The target is HPr, the small phosphocarrier protein of the bacterial sugar phosphotransferase system. The site is a largely nonpolar surface formed by two helices and their neighbouring loops, rich in alanine and methionine, with a few polar and basic side chains alongside.

Target sequence: MIKTQIKIINKLGLHARASAKFVSTAARFQSHIDVTKDSQTVNGKSIMGVMMLAANKGSELTLEIDGPDEEAMNEALVQLINNYFGEGE

The starting design, a 90-residue minibinder: DYVIDRLFDLFDLGVDLYRRLKKGERGLTKKIKKVIREVRRYVRRYAPGRGIPDERVDRAYNAPSPRAMIRLLERIFEKLDRIFEPRFLQ

Computed backbone of the complex, before any changes:
């Protein structure tokens, strides 16, 4: 299991498009993922769950990834987030 | 891109209802059914033959409770997210 703390840095945060990209990326992997913001934990493969976090720019997330491809999943999601979900800002 | 903008609007509507259900709001059945009907129109127009037949949408519409409706709607949203991924990841 990998536990990663990461900050949302894109201008619009986890709005619908960014959430969709997060979930689509996570869904490529076999590992389970829970995403926690504050005290709220959601399934990271659930589009409604991820959107429910309402994570704005500056929000801290904890990714808990567990499974056979957990390292590849964590790297892909960290790269997506740190690349501003492909939004350029 | 209207197709993707509309998809994300539907996601927002579903999430709003899910949040209201989790807070204990009652009387949401008609509102949830309205969103499911809009999803049926969306699927028929933009994703025909892509693994979301009317039967699947009807199962959500006729589910025995608002929580069951939202749970089945979420599965439809997950398929739509996967179907349209190539279009919004560009």
């Amino acid at each position: 299991m990998i536990k990663t703390q990461i900050k949302i840095i894109n201008k619009l945060g986890l709005h619908a498009r960014a959430s969709a990209k997060f979930v689509s990326t996570a869904a490529r992997f076999q590992s389970h993922i829970d995403v926690t913001k504050d005290s709220q934990t959601v399934n990271g493969k659930s589009i409604m769950g991820v959107m429910m976090l309402a994570a704005n720019k500056g929000s801290e997330l904890t990714l808990e990834i567990d499974g056979p491809d957990e390292e590849a999943m964590n790297e892909a999601l960290v790269q997506l987030i740190n690349n501003y979900f492909g939004e350029g800002e | 891109d209207y197709v993707i903008d509309r998809l994300f609007d539907l996601f927002d509507l579903g999430v709003d209802l899910y949040r209201r259900l989790k807070k204990g709001e009652r009387g949401l059945t008609k509102k949830i059914k309205k969103v499911i009907r809009e999803v049926r129109r969306y699927v028929r127009r933009y994703a025909p033959g892509r693994g979301i037949p009317d039967e699947r949408v009807d199962r959500a519409y006729n589910a025995p409770s608002p929580r069951a409706m939202i749970r089945l709607l979420e599965r439809i949203f997950e398929k739509l997210d996967r179907i349209f991924e190539p279009r919004f990841l560009q």

Every complex described here is a computed model, and every binding outcome is a prediction drawn from those models, not a measurement.

The binder meets HPr with helices 1 and 4. On helix 1, Asp5 forms a salt bridge with HPr's Arg17, and Phe8 lies against the target's Ala16, Arg17 and Ala20. Further along, Phe11, Val15, Tyr18 and Arg19 together cover HPr's Ile47, Met48, Met51 and Met52. On helix 4, Glu74 and Phe77 touch the target's Met48, with Glu74 also hydrogen bonding to its Ser46, while Glu85, Phe88 and Leu89 reach HPr's Ser24, Ala20 and Lys21, respectively. Each round mutates the best binder so far, which we call the baseline.

Round 1 makes Asp5→Asn and Phe8→Arg on helix 1, and predicted affinity is far lower. The variant has no reliable placement on HPr, so we can only reason from the old contacts. Asparagine lacks the charge that pairs with the target's Arg17, and arginine would put a like charge beside it in place of a nonpolar ring. Either could be costly, and neither is kept.

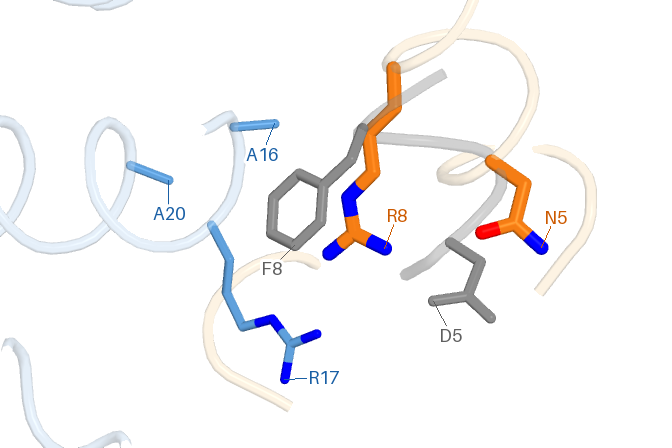
Phe8→Arg and Asp5→Asn near HPr's Ala16, Arg17 and Ala20, with old side chains in gray, new ones in orange and target residues in blue. These views use one predicted model apiece and draw its polar contacts as dashes; a bond that most other predictions lack is treated as absent in the text.

Round 2 combines Phe11→Asp with Glu85→Gly, for a predicted loss. Again the model cannot settle on a binding mode. Aspartate is a poor match for HPr's Ile47 and Met51, where the ring sits, while glycine gives up the side chain touching the target's Ser24 and may loosen helix 4. The starting design stands.

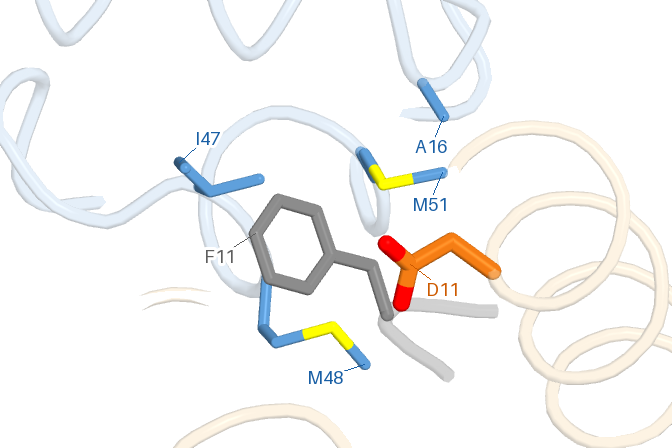
Phe11→Asp beside HPr's Ala16, Ile47, Met48 and Met51.

In round 3, Glu85→Leu leaves predicted affinity about the same. Leucine rests on HPr's Ser24 as glutamate does, suggesting that this contact needs no charge. The binder's Val15 and Leu89 lose touch with the target's Met52 and Lys21, respectively, and the mutation is not adopted.

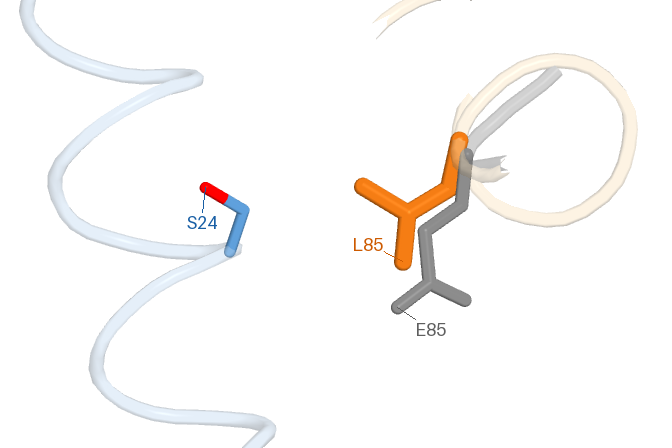
Glu85→Leu at HPr's Ser24, with the old binder superimposed on the new pose.

With Leu73→Arg and Leu89→Arg on helix 4, the round 4 variant is predicted to bind far more weakly and is dropped. It offers no trustworthy complex to inspect. In the baseline, Leu89 touches HPr's Lys21, which could repel an arginine. Leu73 makes no consistent contact with the target, so any harm there may come through the binder's own fold.

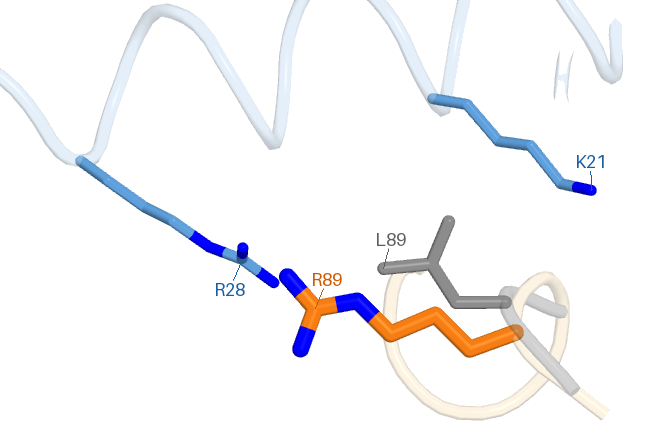
Leu89→Arg near HPr's Lys21 and Arg28, with the variant superimposed on the earlier pose.

Round 5 introduces Arg19→Glu on helix 1 and Asp81→Glu on helix 4, and the predicted gain is large. Asp81 only grazes HPr's Ala20, Val23 and Ser24. The binder now shifts, and Glu81 lies against the target's Ile47 and hydrogen bonds to the backbone of Ile47 and Met48. One extra methylene plausibly lets the carboxylate reach the amide groups exposed at the start of that helix, a favourable place for negative charge.

Meanwhile, binder position 19 moves from HPr's Met52 to Ala54, Phe11 picks up the target's Met48, and Phe88 and Leu89 give up their old partners. We cannot divide the credit between the two mutations, and both enter the baseline.

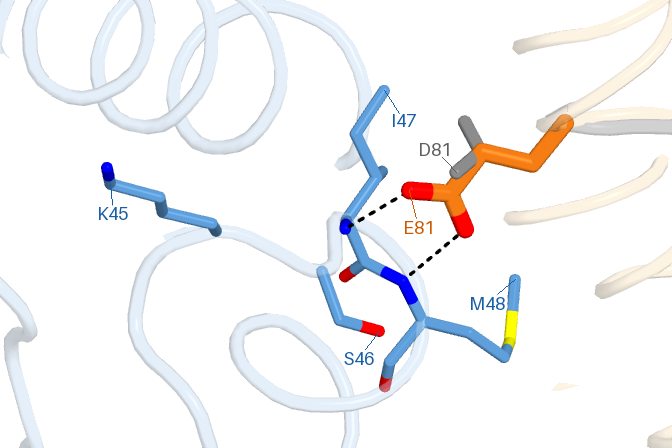
Asp81→Glu beside HPr's Lys45, Ser46, Ile47 and Met48, with the old binder superimposed on the new pose.

Round 6 tries Glu74→Leu and Glu81→His, and the predicted effect is strongly negative. Glu74 touches HPr's Met52 in the shifted pose, and leucine adds Met48. Histidine stays against the target's Ile47 but makes none of the backbone hydrogen bonds. Their loss is the likelier cause, and new contacts elsewhere, including a hydrogen bond from the binder's Glu85 to HPr's Ser24, do not compensate. The baseline holds.

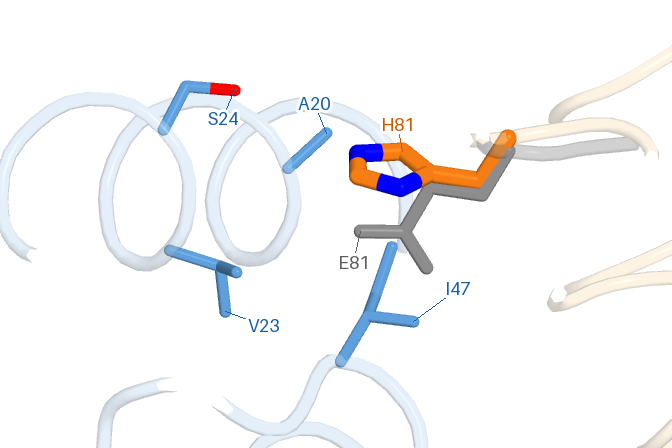
Glu81→His among HPr's Ala20, Val23, Ser24 and Ile47.

Glu85→Arg, in round 7, makes little difference to predicted affinity. In this baseline Glu85 has no lasting partner on HPr, whereas arginine reaches the backbone of the target's Lys45. That hydrogen bond may only repay the cost of ordering and desolvating a long side chain. Glutamate stays.

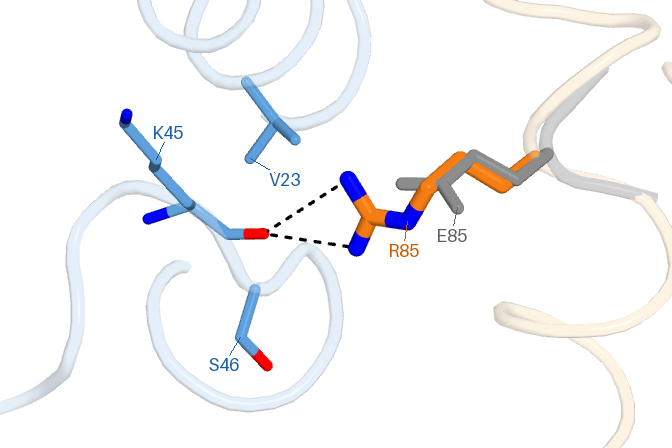
Glu85→Arg with HPr's Val23, Lys45 and Ser46.

Round 8 makes Phe8→Ile and gives a large predicted loss. The ring spans HPr's Ala16, Arg17 and Ala20, but isoleucine reaches only Ala16, and the binder's Glu78 also comes away from the target's Met48. Being nonpolar is apparently not enough, and a side chain that branches so near the backbone may be the wrong shape. Phe8 is retained.

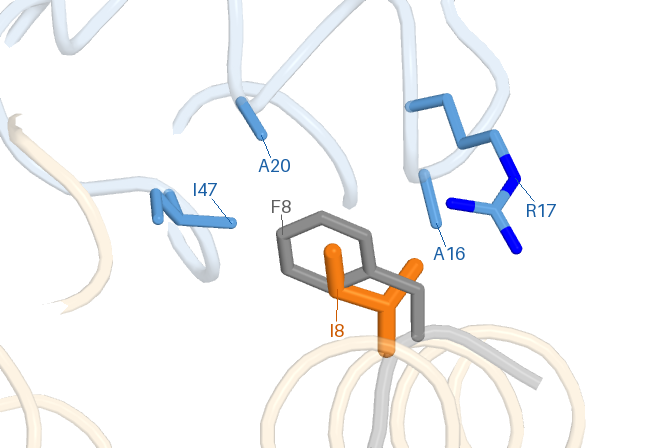
Phe8→Ile facing HPr's Ala16, Arg17, Ala20 and Ile47.

In round 9, Phe8→Trp comes with Glu81→Ala, and predicted affinity is much lower. Tryptophan covers the same target residues as phenylalanine, while alanine loses both the packing on HPr's Ile47 and the backbone hydrogen bonds. As in round 6, suspicion falls on removing Glu81, though the bulkier ring could contribute. Neither mutation is carried forward.

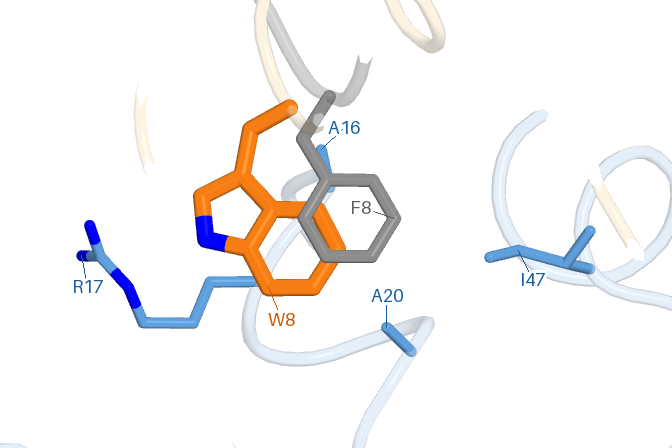
Phe8→Trp facing HPr's Ala16, Arg17, Ala20 and Ile47.

The round 10 variant, Glu74→Ile, is predicted to bind more tightly and becomes the baseline. A glutamate against HPr's Met52 gives way to an isoleucine against its Met48. A hydrocarbon side chain probably suits these methionines better than a carboxylate, which is costly to take out of water. This also makes Leu74 a less likely culprit in round 6.

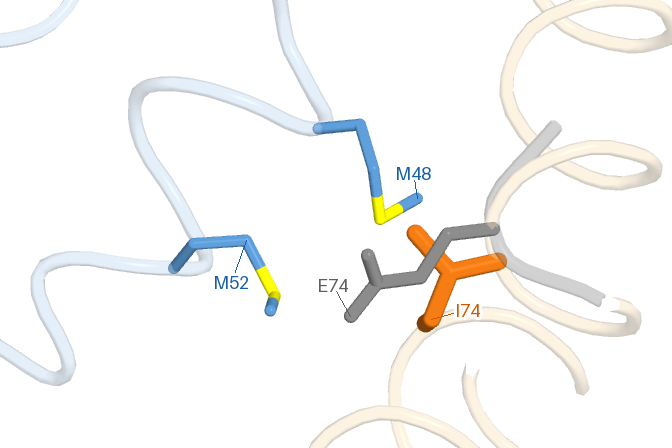
Glu74→Ile next to HPr's Met48 and Met52.

Round 11 pairs Tyr18→Leu with Ile74→Val, and the predicted effect is roughly neutral. Leu18 keeps the contact with HPr's Met52, and Val74 the one with its Met48. Smaller nonpolar side chains seem adequate here, perhaps because methionine is flexible enough to adapt. The baseline is unchanged.

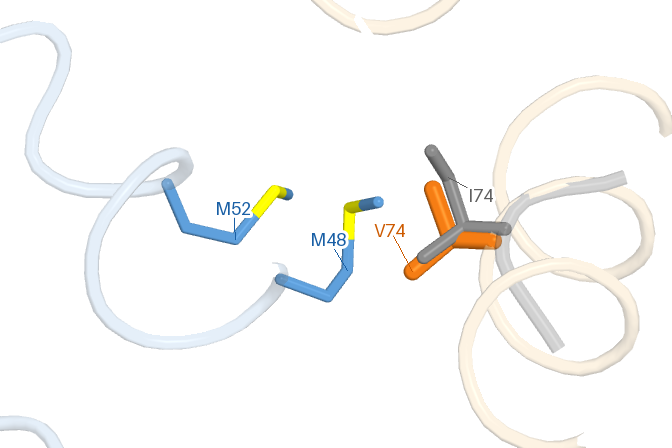
Ile74→Val next to HPr's Met48 and Met52.

Round 12 makes Glu85→Arg and Phe88→Leu, and predicted affinity is higher, so both are kept. Arg85 again hydrogen bonds to the backbone of HPr's Lys45, and Leu88 takes over the ring's contact with the target's Ile47. A backbone hydrogen bond to HPr's Ser24 passes from binder position 88 to Leu89, while Phe11 leaves the target's Ile47. Since Arg85 alone is neutral on an earlier baseline, the smaller leucine may help the end of helix 4 settle, but the gain could need both.

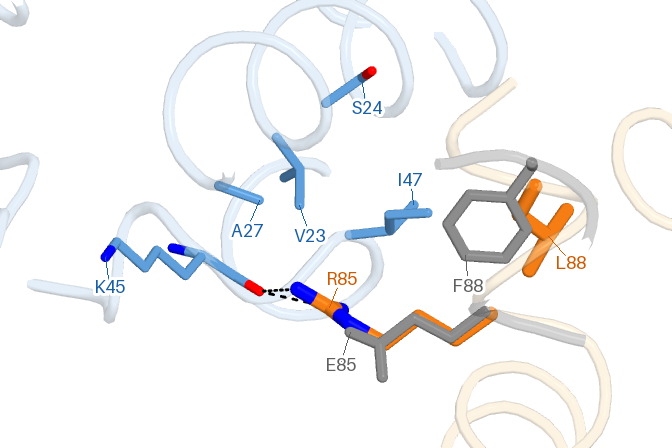
Phe88→Leu and Glu85→Arg with HPr's Val23, Ser24, Ala27, Lys45 and Ile47.

With Phe8→Leu in round 13, the design is predicted to bind about as tightly as the baseline, which stays. Leucine loses HPr's Ala20 but holds Ala16 and Arg17, and among small changes elsewhere the binder's Asp5 gains a backbone hydrogen bond to that arginine. Set beside isoleucine in round 8, this suggests that reaching the target's Arg17 matters more than aromaticity.

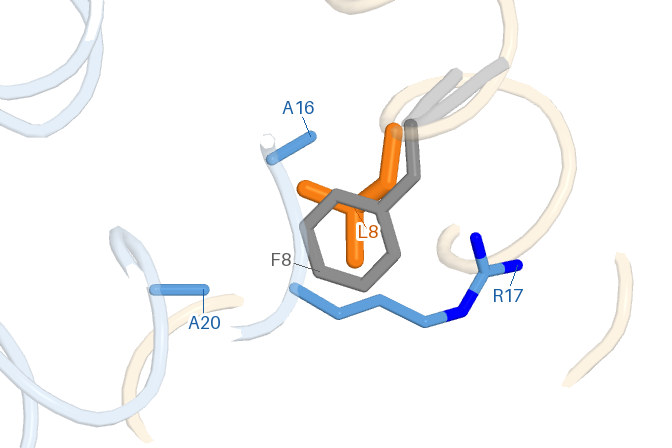
Phe8→Leu facing HPr's Ala16, Arg17 and Ala20.

Round 14 combines Ile74→Met and Leu89→Gln, and the predicted effect is negative. Ile74 touches both Met48 and Met52 of HPr in this baseline, whereas methionine keeps only Met52. Gln89 stays beside the target's Ser24 but loses leucine's backbone hydrogen bond to it and the packing on neighbouring Val23. Both mutations thin the nonpolar contact, so either may be responsible, and both are discarded.

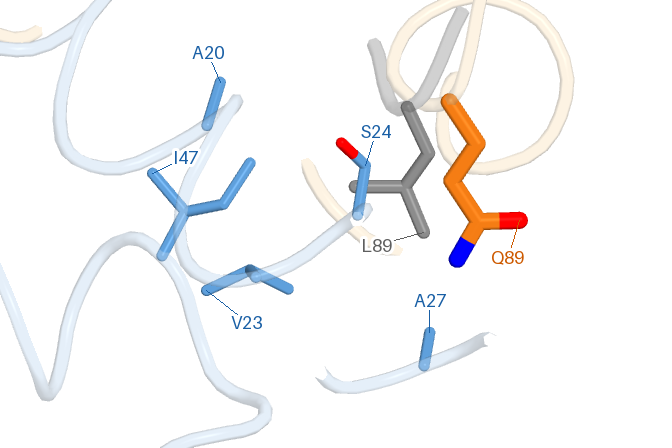
Leu89→Gln among HPr's Ala20, Val23, Ser24, Ala27 and Ile47.

In round 15, Asp5→Glu and Glu19→Gln bring no clear predicted gain or loss. Glu5 preserves the salt bridge with HPr's Arg17. Gln19 still touches the target's Ala54 and adds a hydrogen bond to the backbone of its Met52, a residue that the binder's Ile74 no longer contacts. A negative charge at position 19 thus looks dispensable. The baseline remains as it is.

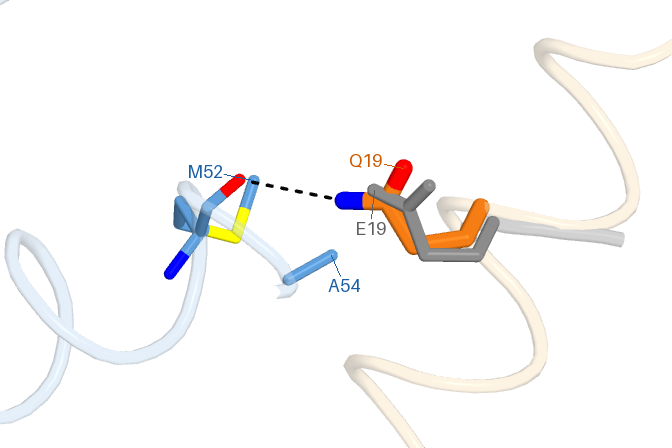
Glu19→Gln beside HPr's Met52 and Ala54.

Round 16 makes Asp5→Trp, and predicted affinity is essentially unchanged. Tryptophan only brushes HPr's Arg17, and the salt bridge is gone. That ion pair probably contributes little, as is common where water can compete. The baseline keeps Asp5.

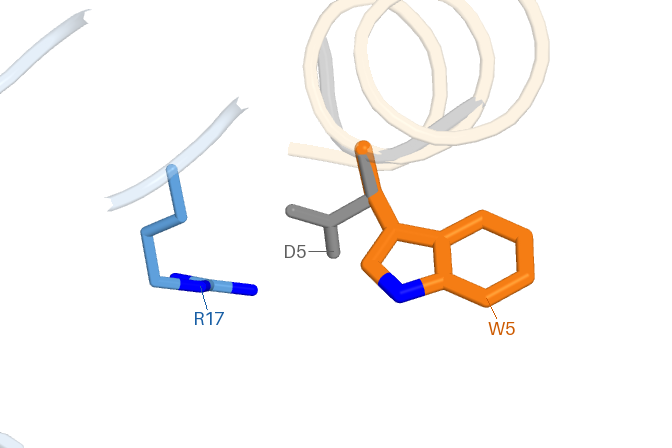
Asp5→Trp beside HPr's Arg17.

The best design overall comes from round 12 and carries Arg19→Glu, Glu74→Ile, Asp81→Glu, Glu85→Arg and Phe88→Leu. It is predicted to bind far more tightly than the start, and its interface is modelled with confidence.

Its sequence: DYVIDRLFDLFDLGVDLYERLKKGERGLTKKIKKVIREVRRYVRRYAPGRGIPDERVDRAYNAPSPRAMIRLLIRIFEKLERIFRPRLLQ

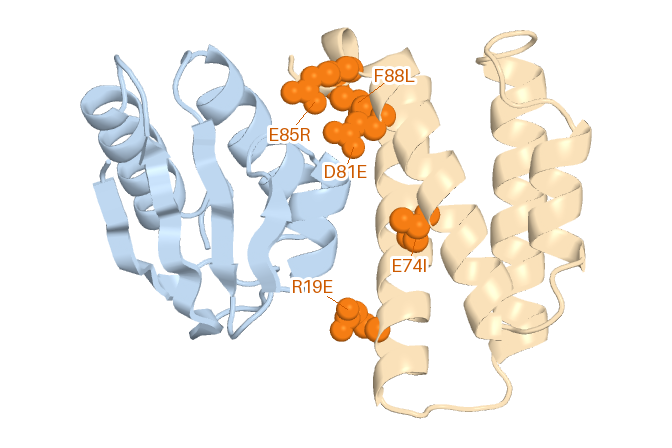
The whole final complex, with HPr in pale blue, the binder in pale orange and the side chains that differ from the start as orange spheres.

Against HPr, the predictions favour a broad nonpolar face with one well-placed carboxylate. That carboxylate is the binder's Glu81, which hydrogen bonds to the backbone of the target's Ile47 and Met48. It never changes alone, but it arrives with a large predicted gain, and both variants that remove it fare much worse. Binder position 8 does best with phenylalanine or leucine, reaching across HPr's Ala16 and Arg17, and position 74 with isoleucine, or probably valine, against the target's Met48. The binder's Phe11, Val15, Tyr18 and Phe77 complete the cover over the methionines, while Leu88 and Leu89 meet HPr's Ile47 and Val23.

Binder positions 5 and 85 accept quite different side chains, and 19 appears to take glutamate or glutamine. The predictions argue against isoleucine at 8 and, less directly because the evidence comes from paired mutations, against replacing Glu81 or putting charged or polar side chains at 8, 11, 73 and 89.